The surface that this binder covered on the ABC transporter Uup C-terminal domain-containing protein from Sphingomonadales was almost entirely helical. It held a tryptophan, a tyrosine, a proline and several aliphatic side chains, set among many glutamates and aspartates. The binder, a 78-residue miniprotein, faced it with its first and third helices. Nothing here was measured experimentally: all structures and binding effects are computational predictions.

Target sequence: MMSTKSRPSPAGAAPPPPPTTRKKLSYKDQRDYDMLPGRIEAIEAEMAEIETELSDGGLFTRDNARFQALTAKLDELRGEKAAAEDRWLTLAEEVEALQ

Starting binder sequence: QVALARRFEGLIARWAEKRMARHRRETGRIGPRAEREIRSAARRYSAVVAANPGWSSKQFSDFVVEFVREVKETLAAD

The two are predicted to dock like this:
Amino acid sequence: MMSTKSRPSPAGAAPPPPPTTRKKLSYKDQRDYDMLPGRIEAIEAEMAEIETELSDGGLFTRDNARFQALTAKLDELRGEKAAAEDRWLTLAEEVEALQ
Amino acid sequence: QVALARRFEGLIARWAEKRMARHRRETGRIGPRAEREIRSAARRYSAVVAANPGWSSKQFSDFVVEFVREVKETLAAD
């Protein structure tokens, strides 16, 4: 008679589930991360339109008020673009850390 | 088209310089080899973006995450 030793596993002795330590971006951060590249492209397109109008060599003399307004808007857009880029790269850094 | 490539290079180069400065503040040093490797990576990744004008925002974002990983790995070996 061959000795066969097998034991049934104890009932209810499952290994503990793995710890749930995975972190995710918040809803807002995920939305920003997904949308910011498109927003940056839109800002760049608006800046290009302004730069085209400013390339009119007669604008400064012909309509100085418009020239000043466009220059101020371009400066504003440069700041908005830089802030969007910084935010997006901060989020990309967080995405990398979560992987 | 050419302007897009230059803007991406400026974007990631600016981030990389800030990240290296943070590393120097936190560790007291950064090796010249690590600096050269990170600046070279910024140029390489910019060239790839310029060669791929049809990428979606997700493809572009995923590629930037790969750049971030390469910089962090280089600094970790420093």

Each design carried one replacement, chosen by a script, and was compared with the template, meaning the best-ranked binder up to that point.

## Design 1: R22M

In the starting binder, R22 on helix 1 formed a salt bridge with the target's E93. When R22M was introduced, the predicted complex was weaker, and the template stayed as it was. The neutral methionine found no lasting contact with the target. Losing the charge pair may have mattered in this background, though one replacement could not separate that from effects of the methionine itself.

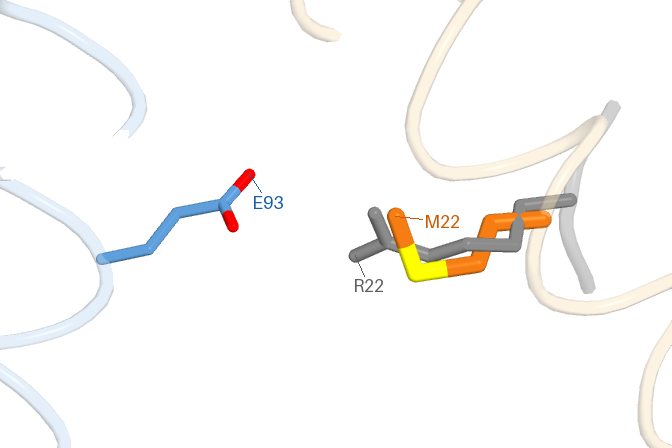
R22M near target E93, with the old side chain in gray, the new one in orange and the target in blue. Here and below, any dashes link polar atoms that lie close in one sampled model; only those that persist from model to model count as bonds in the text.

## Design 2: K72E

The binder's K72, on helix 3, lay against target E96 and paired with its charge. The binder with K72E roughly matched the template in predicted binding, and the replacement was not kept. The glutamate still touched E96 but sat near the like charge of target E93, and binder R69 lost its own salt bridge to E96. These changes looked unfavorable, so the even result suggested that charge pairing at this end of helix 3 contributed little.

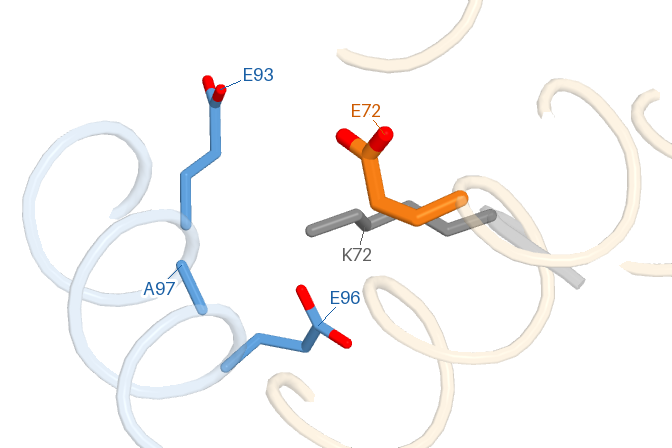
K72E with target residues E93, E96 and A97.

## Design 3: S61L

S61, on the binder's third helix, rested against target Y33 and shared a backbone hydrogen bond with it. Placing S61L in the binder greatly weakened predicted binding, so serine stayed. Leucine kept both interactions and also reached target P37 and W88. The added contacts did not explain the loss, although a bulky side chain may have been hard to accommodate where the two proteins came so close.

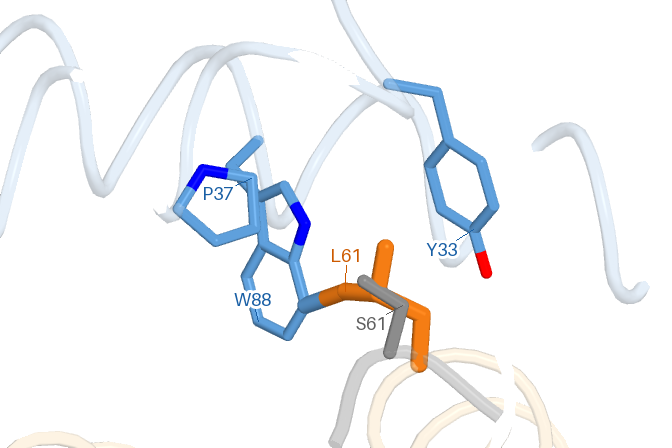
S61L with target residues Y33, P37 and W88.

## Design 4: K18L

On helix 1, the binder's K18 made a salt bridge to target D86. So here was the deal with the K18L variant: it was predicted to bind far worse, and it was dropped. Leucine only grazed target D86 and L89. Elsewhere, binder R7 moved toward target P37 and E41, binder L11 lost target L89, and binder R69 lost its hydrogen bond to target Q99. The lysine's charge pair probably helped hold helix 1 in position.

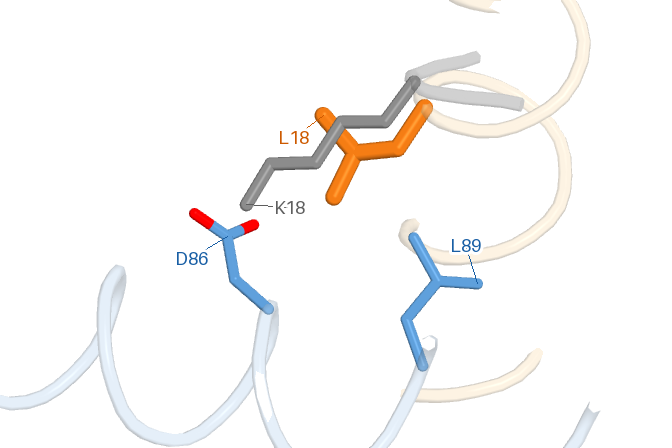
K18L with target D86 and L89, the old binder overlaid on the new pose.

## Design 5: L11F

The binder's L11 sat on helix 1, nestled against target E85, W88 and L89. When L11F was introduced, the modelled complex was much weaker, and leucine was retained. Phenylalanine touched target I40 and W88, leaving E85 and L89 behind. The whole binder shifted, bringing its R14 to target E44 and its F60 to target P37. The broad, rigid ring apparently could not use the space that leucine filled without displacing the binder.

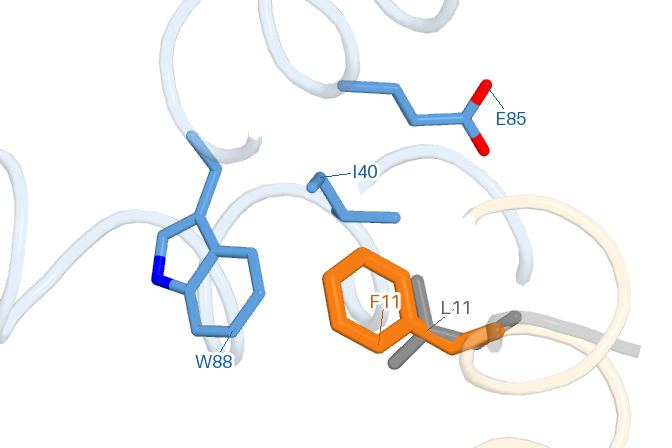
L11F with target I40, E85 and W88, the old binder overlaid on the new pose.

## Design 6: L4F

Near the start of helix 1, the binder's L4 had no consistent contact with the target. The binder with L4F was predicted to do about as well as the template, which stayed unchanged. Phenylalanine found no regular partner either. A larger hydrophobic side chain presumably offered little when it had no target surface to cover.

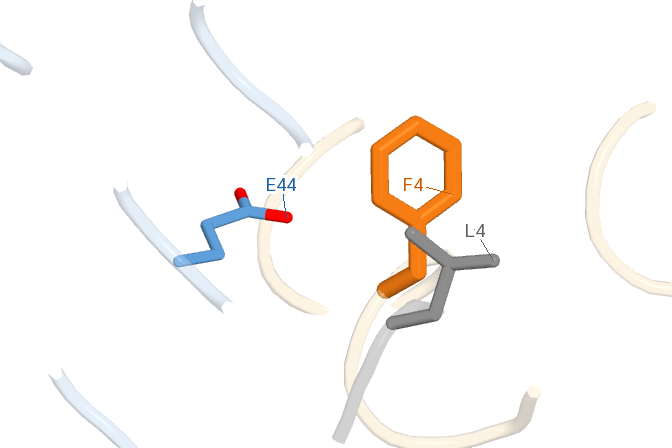
L4F with target residue E44.

## Design 7: R14L

From helix 1, the binder's R14 formed salt bridges with target E85 and D86. Putting R14L in the binder weakened computed binding, so arginine remained. Leucine lay against target E85 and L89, while binder L11 lost its contact with L89 and binder R69 lost its hydrogen bond to target Q99. Nonpolar contact seemed a poor exchange for a positive charge beside two neighboring acids.

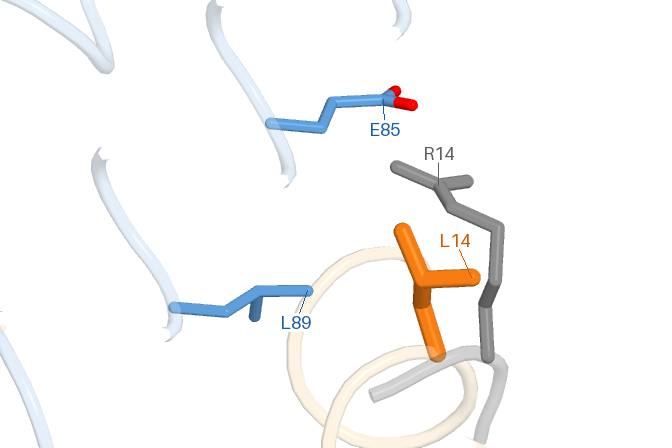
R14L with target E85 and L89, the old binder overlaid on the new pose.

## Design 8: W15Y

The binder's W15, also on helix 1, leaned on target L89 and E93. Here was the deal with the W15Y variant: it was predicted to bind far better, and it became the template.

Tyrosine kept both contacts and added a hydrogen bond to E93. Binder R7 gained a salt bridge with target E41 and binder R14 settled against target E85, although binder K72 no longer pressed on target E96. A smaller ring with a polar tip plausibly suited a spot where a leucine adjoined a glutamate, and it may also have let the helix seat better.

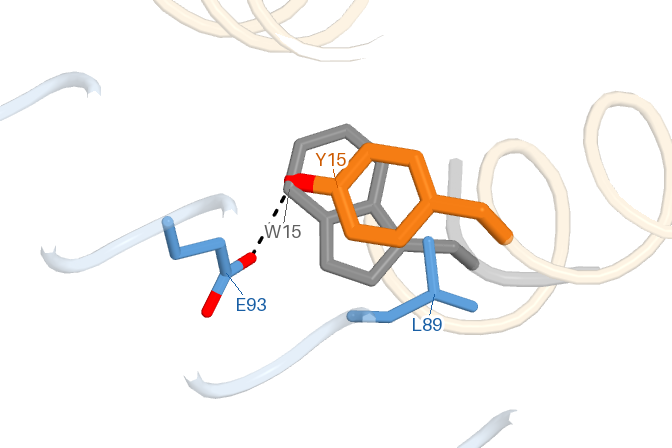
W15Y with target residues L89 and E93.

## Design 9: V64L

On helix 3 of the new template, V64 touched the target's W88. When V64L was introduced, the predicted complex was weaker, and valine stayed. Leucine touched the same tryptophan without gaining another partner, and binder R7 lost its salt bridge to target E41. The longer side chain may have nudged the proteins out of alignment at a spot that valine already filled.

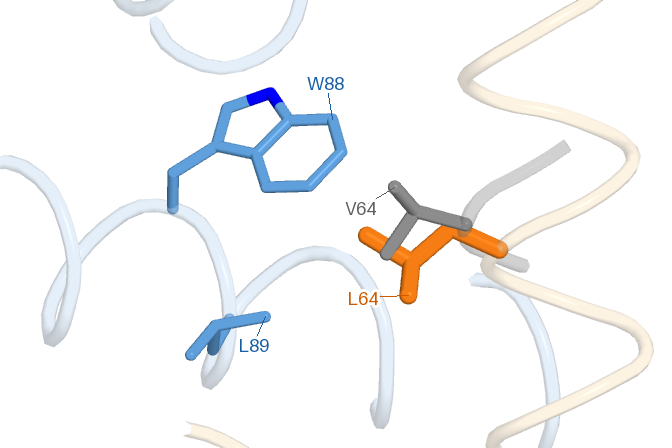
V64L with target residues W88 and L89.

## Design 10: Y15R

The template's Y15 lay against target L89 and E93 and hydrogen-bonded to the latter. The binder with Y15R fell far short of the template in predicted binding and was set aside. Arginine still touched L89 and formed a salt bridge with E93, but the binder's neighboring R14 lost its close fit with target E85 and its salt bridge with target D86. The new charge pair seemed to come at the cost of more useful interactions next door.

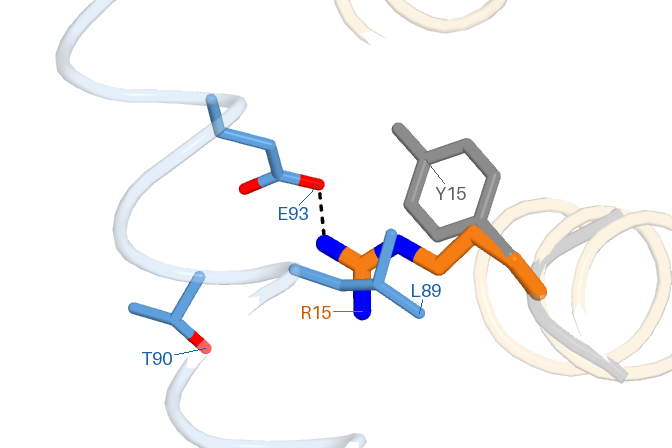
Y15R with target residues L89, T90 and E93.

## Design 11: V65M

The binder's V65, on helix 3, fitted against target A92, V95 and E96. Making the V65M replacement sharply weakened modelled binding, so it was not carried forward. Methionine kept those neighbors and reached target Y33, while binder K72 gained a hydrogen bond to the backbone of target E93. The contacts alone did not account for the result. A long, flexible side chain may have been costly to fit where a compact one sufficed.

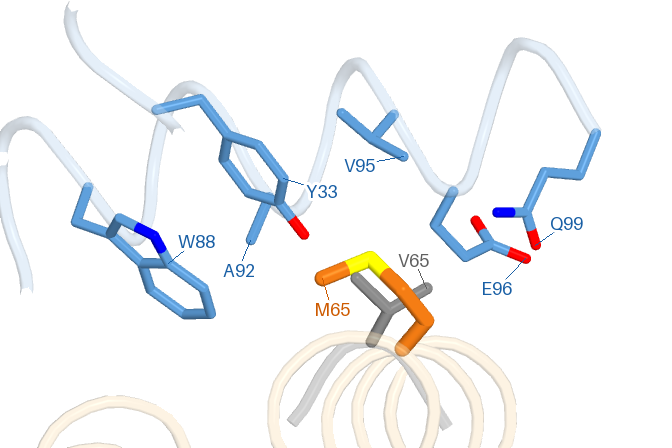
V65M with target residues Y33, W88, A92, V95, E96 and Q99.

## Design 12: F8Y

In the template, F8 on helix 1 rested on target P37. The story with the F8Y variant was that it was predicted to bind about the same, and phenylalanine stayed. Tyrosine touched target W88 instead, and binder R7 lost its salt bridge to target E41. Either aromatic ring appeared able to find nonpolar surface here, with no clear benefit from the hydroxyl.

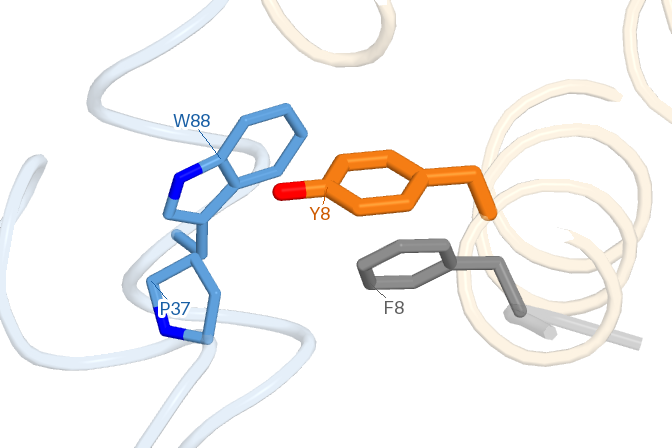
F8Y with target P37 and W88, the old binder overlaid on the new pose.

## Design 13: R69K

The binder's R69, on helix 3, lay along target E96, formed a salt bridge with it and hydrogen-bonded to target Q99. When R69K was introduced, the predicted strength of the complex was essentially no different, and the template was retained. Lysine still touched E96 but made neither polar interaction. Those bonds near the target's end were probably worth little, as is common where water competes for exposed groups.

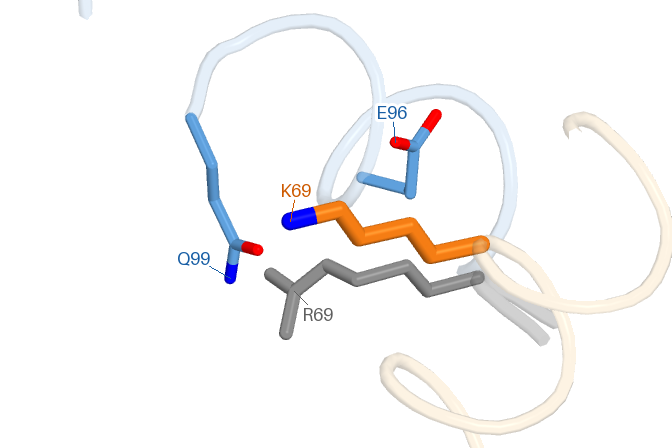
R69K with target residues E96 and Q99.

## Design 14: Y15V

Binder Y15 covered target L89 and E93, with a hydrogen bond to the glutamate. The binder with Y15V underperformed the template in the predictions and was not kept. Valine held on to L89 only, and binder L11 lost its own contact with that leucine. Reduced coverage may have contributed, as may valine's branching close to the backbone, which tends to sit less comfortably in a helix.

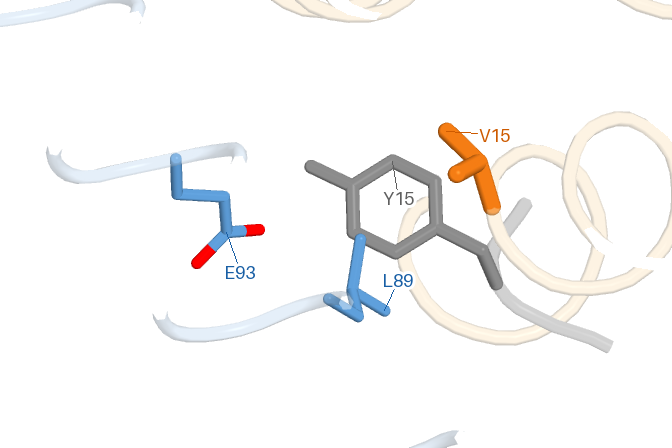
Y15V with target residues L89 and E93.

## Design 15: R22E

The template's R22 still paired with target E93. Reversing the charge with R22E left predicted binding about as it was, and arginine stayed. The glutamate made no persistent contact with the target. Methionine had lost the same salt bridge and fared worse, so the bridge alone could not explain both outcomes. The templates differed, however, and binder Y15's hydrogen bond to E93 may have made R22 more dispensable.

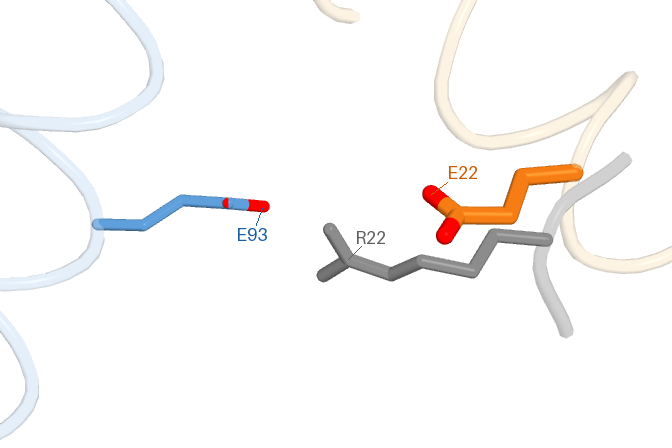
R22E with target residue E93.

## Design 16: Y15S

This replacement again removed binder Y15, which touched target L89 and hydrogen-bonded to target E93. So here was the deal with the Y15S variant: its computed binding was about the same, and the template kept tyrosine.

Like valine, serine touched only L89, and binder L11 lost that leucine. This time, though, binder R19 came to rest against E93, which may have compensated. The result argued that neither the ring nor its hydrogen bond was indispensable, and that the way neighboring side chains settled also mattered.

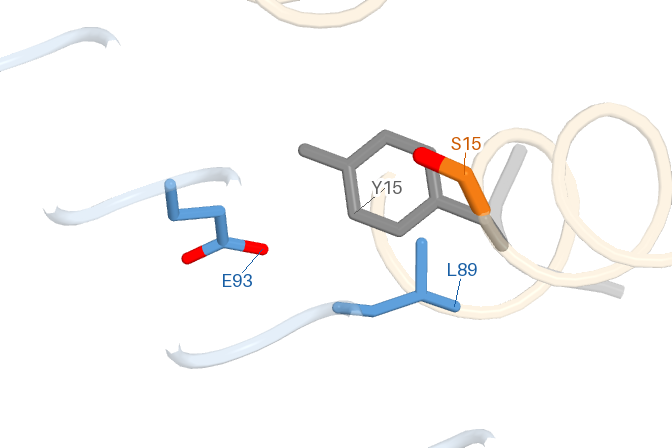
Y15S with target residues L89 and E93.

## Design 17: R69N

Binder R69 had its salt bridge to target E96 and its hydrogen bond to target Q99. The binder with R69N roughly equalled the template in modelled binding and was not adopted. Asparagine touched E96 and hydrogen-bonded to it, while binder R7 lost its salt bridge to target E41. Together with the lysine variant, this suggested that position 69 needed neither arginine's reach nor its charge.

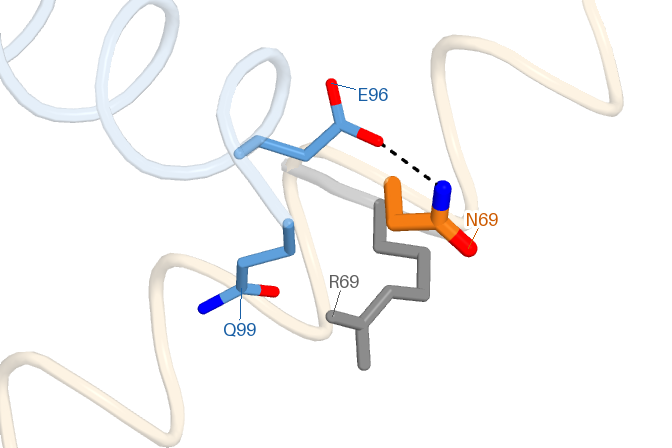
R69N with target residues E96 and Q99.

## Design 18: F8N

The ring of binder F8 lay against target P37. When F8N was introduced, the predicted complex was weaker, so phenylalanine remained. Asparagine did not settle on any target residue. Binder R7 also lost its hold on target E41, and binder L11 came away from target W88. Since tyrosine had been tolerated, a large ring here probably supported the surrounding interface in a way that a small polar group could not.

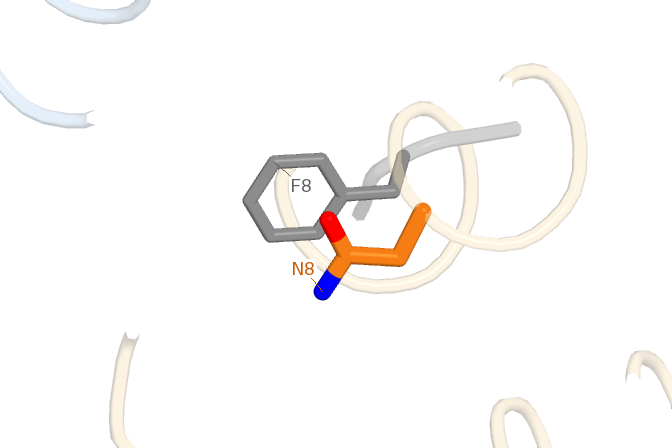
F8N with the old binder overlaid on the new pose and no target residue near enough to be drawn.

## Design 19: R7V

Binder R7, on helix 1, had paired with target E44 at the start, but in the template it lay against target E41 and formed a salt bridge there. Placing R7V in the binder strengthened predicted binding, and this design became the template.

Valine tucked against target P37, I40 and E41. Binder A3 also met target E41, and binder L4 met target P37. A short hydrophobic side chain likely suited the proline and isoleucine and let the start of the helix draw closer, outweighing a salt bridge that had come and gone among the variants.

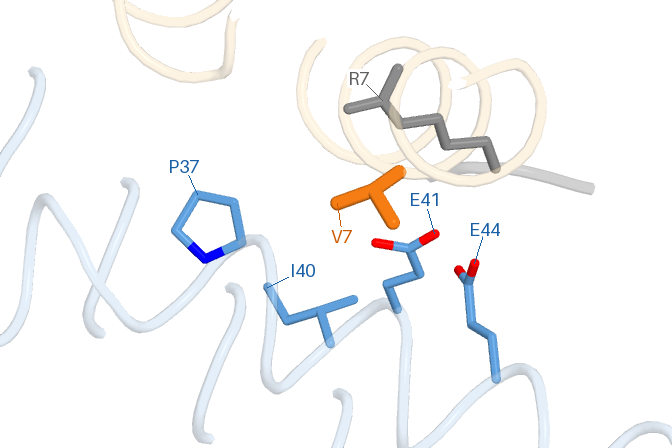
R7V with target residues P37, I40, E41 and E44.

## The final template

The best design overall carried W15Y and R7V. It ranked far above the starting binder in predicted binding, and its interface was modelled with confidence.

Final binder sequence: QVALARVFEGLIARYAEKRMARHRRETGRIGPRAEREIRSAARRYSAVVAANPGWSSKQFSDFVVEFVREVKETLAAD

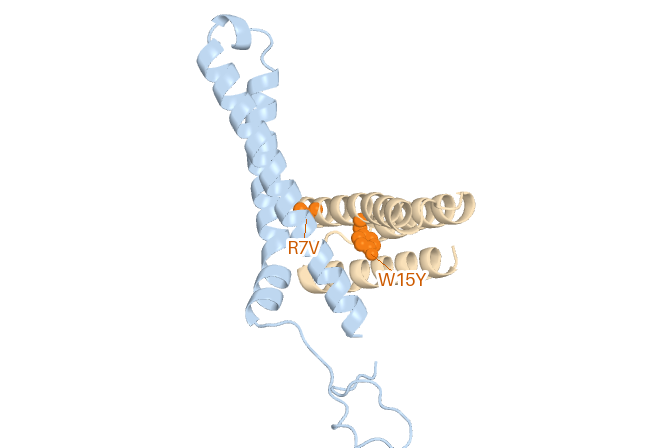
The whole final complex, with the target in pale blue, the binder in pale orange and the side chains changed by R7V and W15Y as orange spheres.

## What this target wanted

The predictions favored a closely fitted, largely nonpolar center. On helix 1, that meant a compact V7 against target P37 and I40, an aromatic ring at binder position 8, and L11 against target W88 and L89. On helix 3, they favored the small S61, V64 and V65, facing target Y33, W88 and the A92 region respectively. Extra bulk was the thing to avoid at binder positions 11, 61, 64 and 65, where each larger side chain tried lowered predicted binding, even when it added contacts.

Beside that center, the predictions favored positive charges at binder positions 14 and 18, opposite target E85 and D86, and penalized leucine at either. At binder position 15, facing target L89 and E93, they favored tyrosine, with serine about level, over tryptophan, valine or arginine. They were more permissive at binder positions 4, 69 and 72, and mixed at 22. Overall, they favored keeping the salt bridges to target E85 and D86 and matching side-chain size to the surface around target W88.